The target was a FeoA family protein from Candidatus Colimorpha enterica, one of a group of small proteins associated with bacterial uptake of ferrous iron.

Target sequence: MTRKMSELKPGQSGRVTELHNTGDIRRRLLDLGFTPGSVVRCIGKSPLGDPTAFSVKGTVIAVRRADSEKITVAAEERKDNYR

Starting binder, a 123-residue nanobody (VHH): QVQLQESGGGLVQAGGSLRLSCAASGQTSGIFLMGWFRQAPGKEREFVALIFWSNGGTYYADSVQGRFTISRDNAETTVYLQMNSLKPEDTAVYYCAAIALDDSEVIVTFQYWGQGTQVTVSS

A model of the two together, with the target as the first chain:
């Protein structure tokens, strides 16, 4: 059920589960709202494929693949009352 | 340093149309994307639309998809937001914003913002 944030396609959302980033980059990502439990949405990719724009906490942030591949997300699933 | 100036806001009746413009000036060569956000009274600022500068790729918030169109001027660093089928809930201050990339930056958020232009949609 988890996958890399870098694997989200435009329009897809995921809930952050873990960050494997380290150092100043990890701190920066946490400050920007990439925290466990937060919902992120892939807005789109540059035509060259990198960076990717993500929506989180009401803002849009460009993140390079080298960093977004170190964040794991659980895919947002539609809640079904029968499940 | 980039400066952004919006224009085109105003009062319009529901169902009407309005076109916003945003002109970028200064050191514009590094612009990666430009976009529009909006903020209604008492609400958080929300994403509306963006355009990637290199090839014109566009993305929209679900609430405006099919009604709003972002575009750019090929000859100038200017973006437009064409707003059709306007609803009272589209009433907000609309902000132009830009991301510019630097060789060394890894994580970039919107750095440049206009002062906003008011859009009011009456019933």
């Amino acid at each position: 059920m988890t996958r890399k944030m870098s694997e989200l396609k435009p329009g897809q959302s995921g809930r952050v589960t873990e960050l494997h980033n380290t150092g100043d980059i990890r701190r920066r990502l946490l400050d920007l709202g990439f925290t466990p439990g937060s919902v992120v949405r892939c807005i789109g990719k540059s035509p060259l494929g990198d960076p990717t724009a993500f929506s989180v906490k009401g803002t849009v942030i460009a993140v390079r693949r080298a960093d977004s591949e170190k964040i794991t997300v659980a895919a947002e699933e539609r809640k079904d009352n029968y499940r | 340093q980039v400066q952004l100036q919006e224009s085109g806001g105003g009062l319009v009746q529901a169902g009407g149309s309005l076109r916003l413009s945003c002109a970028a000036s200064g050191q514009t060569s590094g612009i990666f994307l430009m976009g529009w956000f909006r903020q209604a009274p008492g609400k958080e600022r929300e994403f509306v639309a963006l355009i990637f500068w290199s090839n014109g790729g566009t993305y929209y918030a679900d609430s405006v998809q099919g009604r709003f169109t972002i575009s750019r001027d090929n000859a100038e660093t200017t973006v437009y937001l064409q707003m059709n089928s306007l609803k009272p809930e589209d009433t907000a201050v609309y902000y132009c914003a830009a991301i510019a990339l630097d060789d060394s930056e890894v994580i970039v958020t919107f750095q440049y913002w206009g002062q906003g232009t008011q859009v009011t949609v009456s019933s």

Numbering ran sequentially along each chain, not by an antibody scheme. The site on the target spanned strand residues (including I43, G44, K45, A53, V60, I61 and A62), helix residues (I25, R28, L29, L32 and D67) and loop residues (including S46, P47, P51 and R64).

No binder was made or tested, and all structures and binding effects were computed. Each mutation was applied to the best design so far, called the reference, and compared with it.

## Trial 1: F to A at position 32

Binder F32, in CDR1, rested against target S46, P51 and A62. In the alanine variant, the predicted bond with the target was weaker than in the reference, and the mutation was dropped. The variant could not be placed reliably, so its contacts were unknown. A methyl group was probably too small to replace the ring.

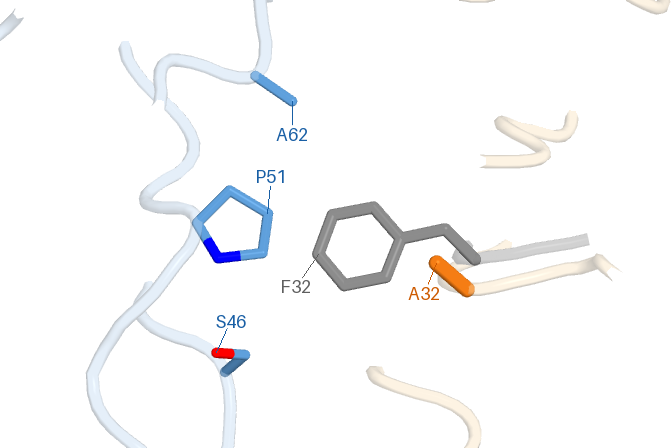
F to A at position 32 beside target S46, P51 and A62, with the old side chain gray, the new one orange and target residues blue. Throughout, dashed lines are the polar contacts of just the one model drawn; a bond that most other predictions lack is treated as absent in the text.

## Trial 2: T to M at position 109

Binder T109, in CDR3, hydrogen-bonded to the backbone of target V60. Methionine was tried; binding held about steady, per the model, and the reference stayed. M109 lay against target L32 and I61, so nonpolar packing may have offset the lost hydrogen bond.

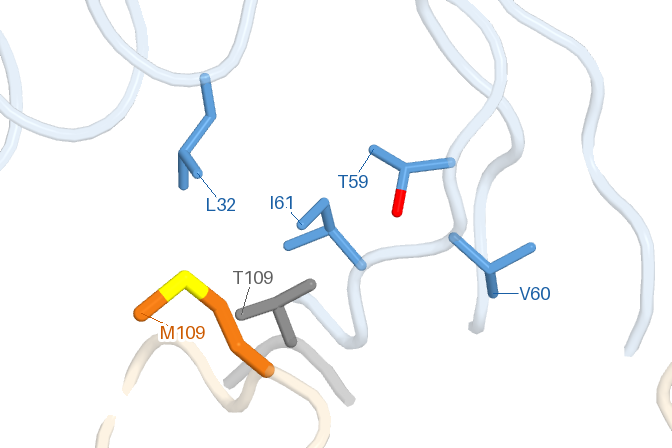
T to M at position 109, with target L32, T59, V60 and I61.

## Trial 3: Y to W at position 59

Binder Y59, in CDR2, leaned on target I43. For tryptophan, the model expected binding to hold, and the mutation was not kept. W59 met the same isoleucine, which suggested that either aromatic side chain could cover it and that extra size added little.

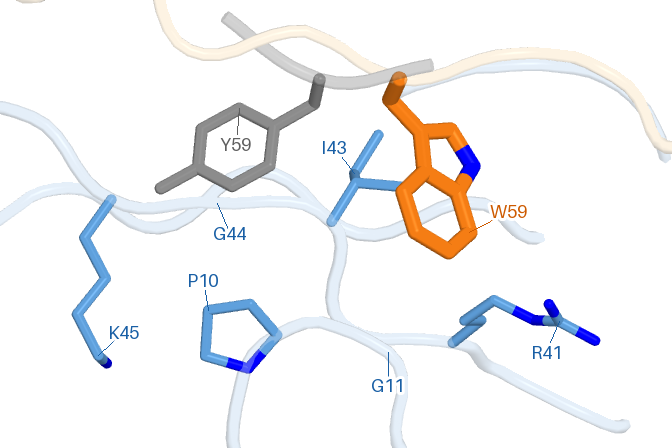
Y to W at position 59, with target residues including R41, I43, G44 and K45.

## Trial 4: F to R at position 52

Binder F52, in CDR2, lay over target G44 and K45. The arginine variant was annotated as probably a worse binder on the prediction, and was set aside. No dependable binding arrangement emerged. A flexible, positive side chain may have been a poor substitute for a flat nonpolar ring, especially beside a lysine.

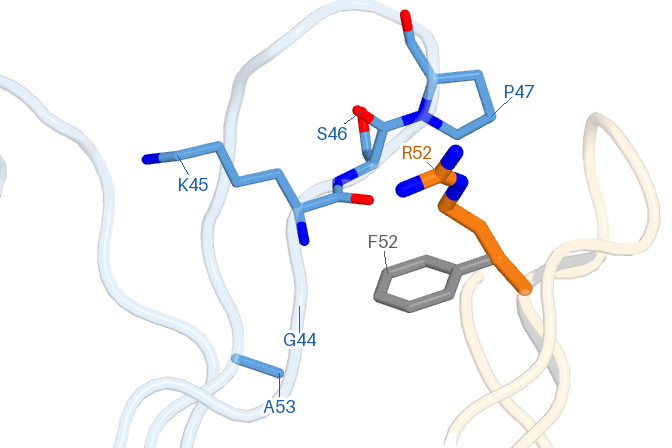
F to R at position 52, laid onto the earlier design's pose, with target G44, K45, S46, P47 and A53.

## Trial 5: V to T at position 106

Binder V106, in CDR3, sat against target I25 and D67. Carrying threonine, the binder was greatly improved in predicted binding and became the reference.

T106 hydrogen-bonded to target D67, packed against target R64 and formed a backbone-to-backbone hydrogen bond with that arginine. Elsewhere, binder D102 gained a backbone hydrogen bond to R64, and binder Y59 reached target S55. Threonine has nearly the shape of valine, with a hydroxyl replacing a methyl. It probably gave the aspartate a polar partner and helped seat the loop along R64.

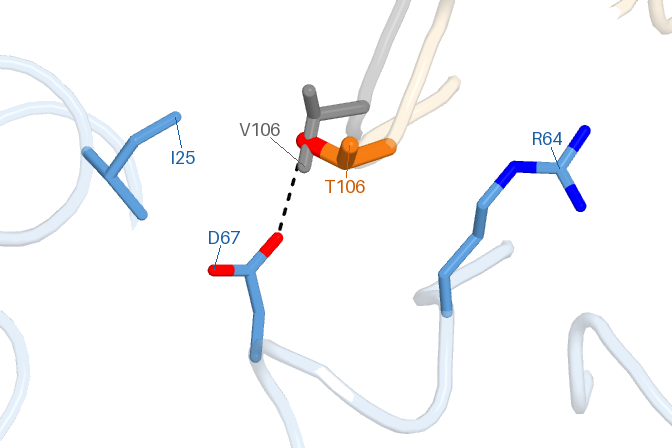
V to T at position 106, with target I25, R64 and D67.

## Trial 6: F to Y at position 110

Binder F110, in CDR3, touched target V60. In the tyrosine variant, the computed bond with the target was weaker than in the reference, so F110 stayed. Y110 still met V60, but binder Y59 lost contact with target S55. The added hydroxyl may have been unwelcome in nonpolar surroundings, though the local contacts did not settle the cause.

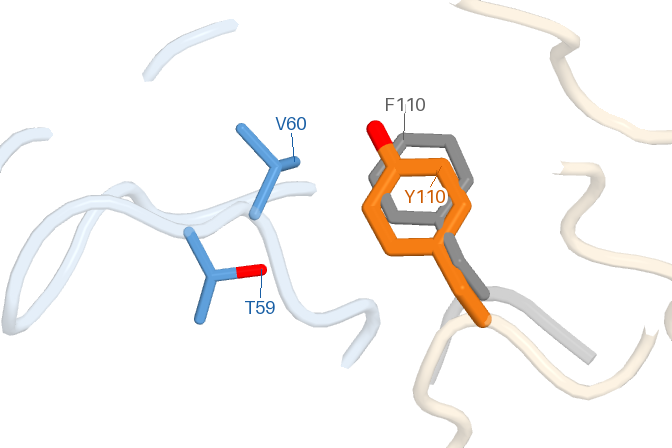
F to Y at position 110, with target T59 and V60.

## Trial 7: V to F at position 108

Binder V108, in CDR3, shared a backbone-to-backbone hydrogen bond with target A62. Phenylalanine was tried; binding rose sharply, per the model, and this design, which also carried T106, became the reference.

F108 kept the backbone bond and added packing against target A62 and R64, while binder F32 lost a contact with target A53. The ring probably covered surface that valine could not reach. Both an alanine methyl and the long side chain of arginine can be good neighbors for an aromatic face.

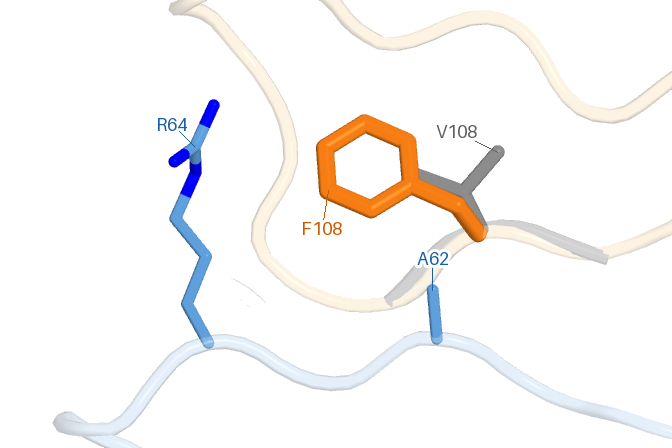
V to F at position 108, with target A62 and R64.

## Trial 8: F to Y at position 52

In this reference, binder F52 covered target I43, G44 and A53. For tyrosine, the model expected binding to fall steeply, and the mutation was discarded.

Y52 hydrogen-bonded to the G44 backbone and stayed against G44 and A53, but left I43. Binder F32 also lost target K45. Accommodating the hydroxyl probably moved the ring off its nonpolar seat, at a cost the new hydrogen bond did not repay.

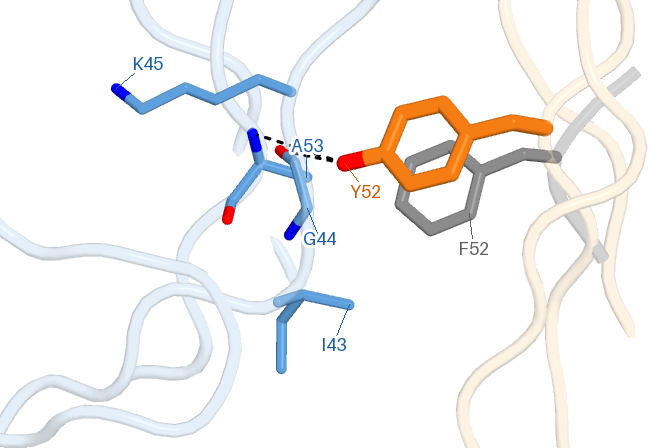
F to Y at position 52, with target I43, G44, K45 and A53.

## Trial 9: F to G at position 52

This mutation removed the binder ring that lay on target I43, G44 and A53. The prediction marked it as probably a worse binder, and the reference stood. G52 made no lasting contact, although binder Y59 picked up target R41. Together with arginine and tyrosine, glycine suggested that this spot needed bulk without a polar or charged tip.

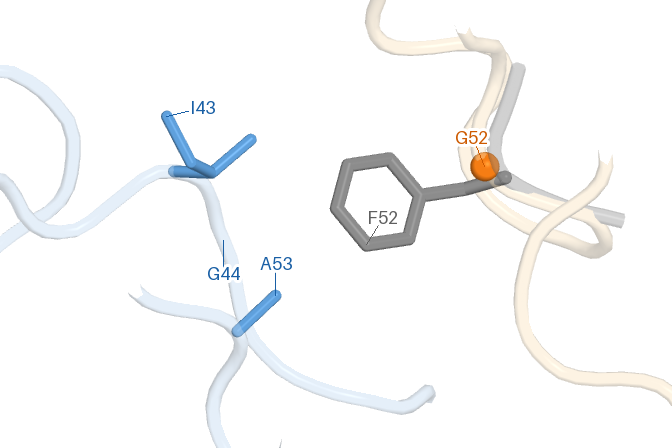
F to G at position 52, with target I43, G44 and A53.

## Trial 10: N to G at position 55

Binder N55, in CDR2, had no persistent contact with the target. Carrying glycine, the binder was essentially unchanged in predicted binding, and N55 was retained. G55 did not engage the target either, so the side chain here probably contributed little.

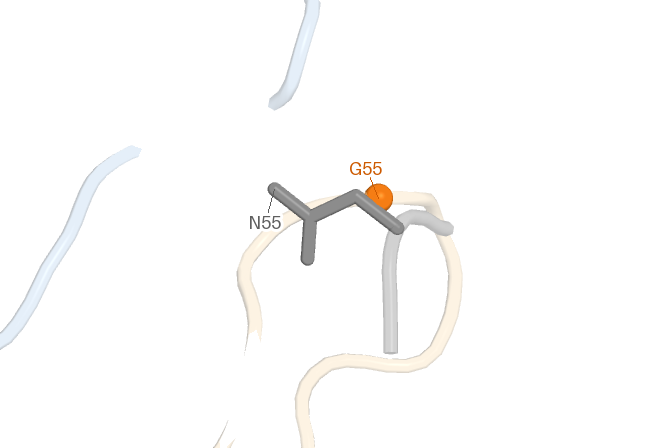
N to G at position 55, with no target residue near enough to draw.

## Trial 11: I to R at position 107

Binder I107, in CDR3, nestled against target helix residues I25, R28 and L29. In the arginine variant, the modelled bond with the target was far weaker than in the reference, so I107 stayed.

The binder shifted on the target. R107 formed a salt bridge with target D67 but also lay against target R64, bringing like charges together. Binder E105 and T106 lost their backbone hydrogen bonds to R64, and T106 its packing there. Binder F47 gained target V60, and binder F108 gained target R28 and L29. Losing a hydrophobic anchor while adding repulsion probably outweighed these gains.

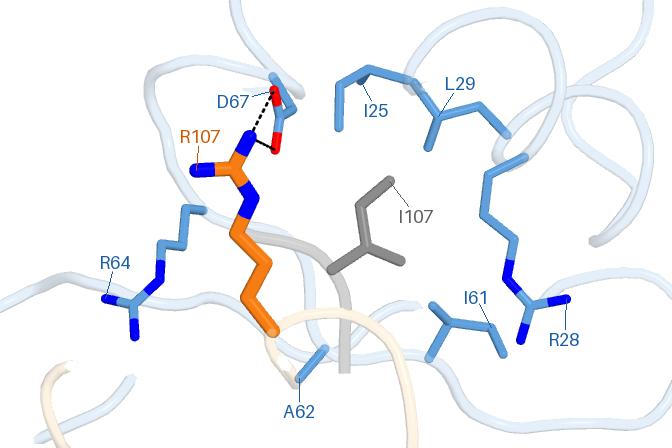
I to R at position 107, with target residues including I25, R28, L29, R64 and D67.

## Trial 12: F to Q at position 108

Binder F108 lay across target A62 and R64 and bonded to the A62 backbone. Glutamine was tried; binding dropped heavily, per the model, and the ring was retained. Q108 kept only the backbone bond, as valine had. This supported side-chain packing as the source of phenylalanine's advantage.

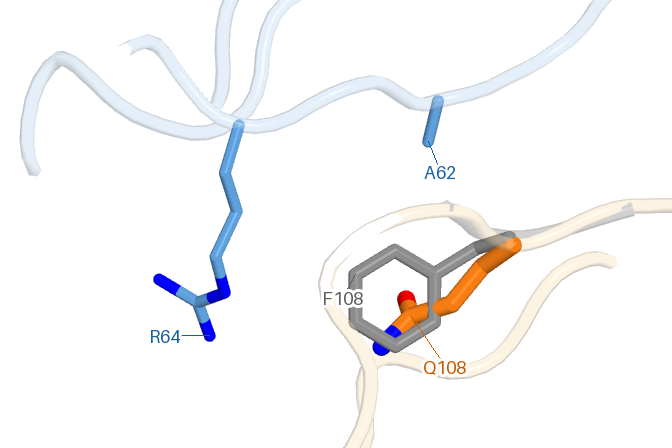
F to Q at position 108, with target A62 and R64.

## Trial 13: D to E at position 103

Binder D103, in CDR3, only grazed target R64. For glutamate, the model expected binding to stay level, and the reference was kept. E103 remained just as marginal, so the longer acid apparently found no useful pairing with the arginine.

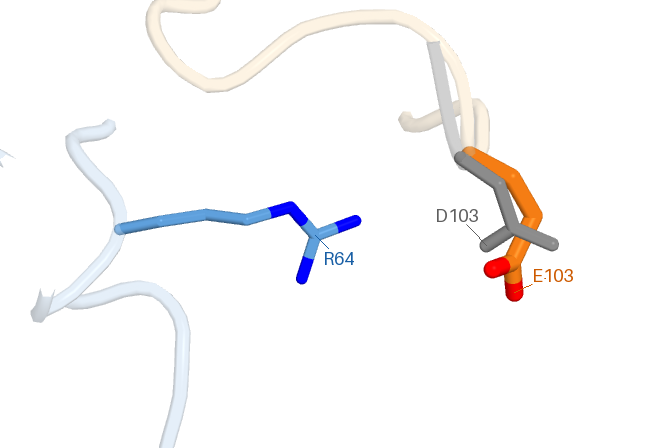
D to E at position 103, with target R64.

## Trial 14: D to S at position 102

Binder D102, in CDR3, made a backbone hydrogen bond to target R64. Serine was noted as probably a neutral change in predicted binding and was not adopted. S102 made the same bond. Because the contact ran through the main chain, the negative charge was likely dispensable.

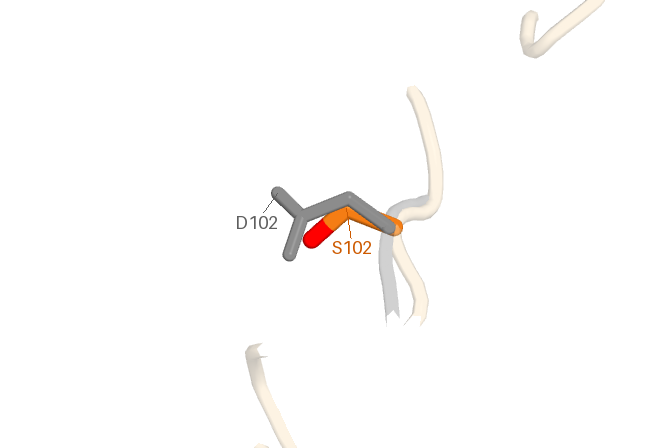
D to S at position 102, with no target residue close enough to show.

## Trial 15: G to A at position 57

Binder G57, in CDR2, had no consistent partner on the target. With alanine, computed binding was about the same as in the reference, which remained in place. A57 found no partner either, and its methyl seemed to be simply tolerated.

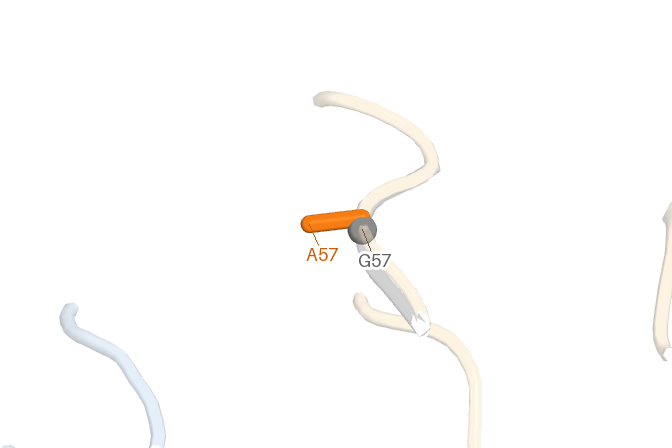
G to A at position 57, with no target residue within drawing range.

## Trial 16: L to Y at position 101

Binder L101, in CDR3, pressed against target P51. In the tyrosine variant, predicted binding was much weaker than in the reference, and the mutation was dropped.

Y101 held no stable contact with the target. Binder D102 lost its backbone bond to target R64 and binder F32 lost target K45, while binder F47 gained target V60 and binder F52 gained target K45 and S46. The longer, rigid side chain probably did not fit by the proline and disturbed the neighboring loop contacts.

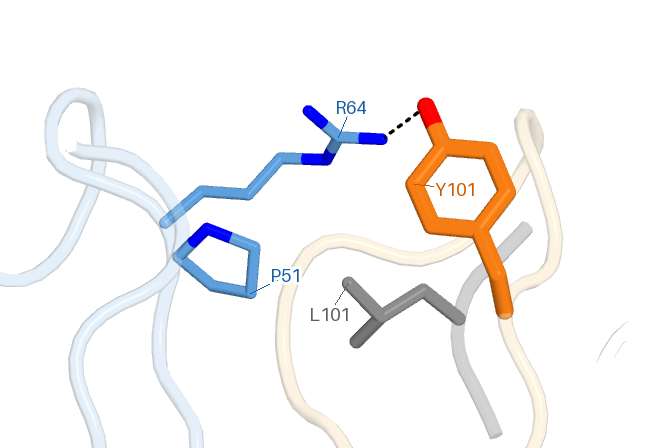
L to Y at position 101, with target P51 and R64.

## Trial 17: F to W at position 108

Binder F108 covered target A62 and R64, with its backbone bonded to A62. Tryptophan was tried; binding held roughly steady, per the model, and F108 stayed.

W108 preserved those contacts and reached target P51, and binder F32 regained target A53. However, binder D102 and E105 lost their backbone bonds to R64. The added packing and lost bonds may have cancelled out.

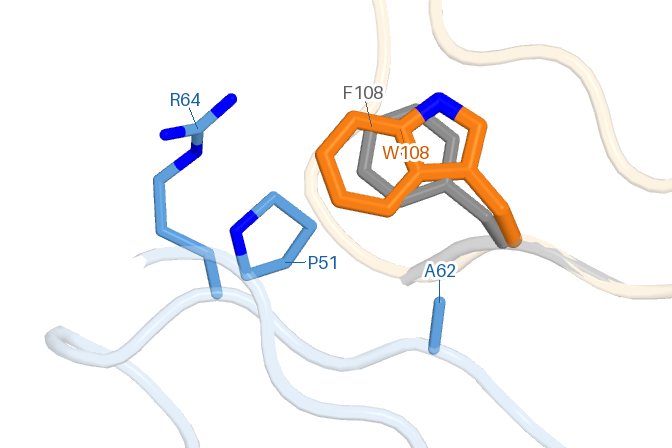
F to W at position 108, with target P51, A62 and R64.

## The resulting design

The best design came from trial 7 and carried V to T at position 106 and V to F at position 108. It was predicted to bind far better than the start, with a confidently modelled interface.

Final sequence: QVQLQESGGGLVQAGGSLRLSCAASGQTSGIFLMGWFRQAPGKEREFVALIFWSNGGTYYADSVQGRFTISRDNAETTVYLQMNSLKPEDTAVYYCAAIALDDSETIFTFQYWGQGTQVTVSS

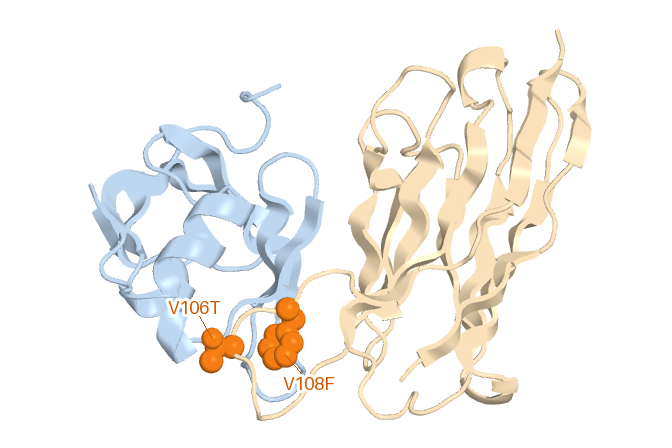
The whole final complex, with the target pale blue, the binder pale orange and the mutated side chains T106 and F108 as orange spheres.

## What the target wanted

The predictions favored a CDR3 held by backbone hydrogen bonds to target A62 and R64. Along it, they favored a small hydroxyl-bearing threonine at binder position 106 for target D67, a hydrophobic isoleucine at 107 for target I25, R28 and L29, and an aromatic F or W at 108 over A62 and R64. In the final model, binder E105 also formed a salt bridge with target R28, and binder T109 met target L32 and I61.

Around this stretch, the predictions favored nonpolar side chains: binder F32 and L101 by target P51, binder F52 over target I43, G44 and A53, and F rather than Y at binder position 110. The substitutions tried at binder positions 55, 57, 59, 102, 103 and 109 made little difference.

The changes to avoid in the binder, by these predictions, were removing the rings at 32, 52 or 108, placing arginine at 52 or 107, and introducing tyrosine at 52, 101 or 110. A new hydrogen bond or salt bridge did not appear worth displacing a well-seated hydrophobic side chain.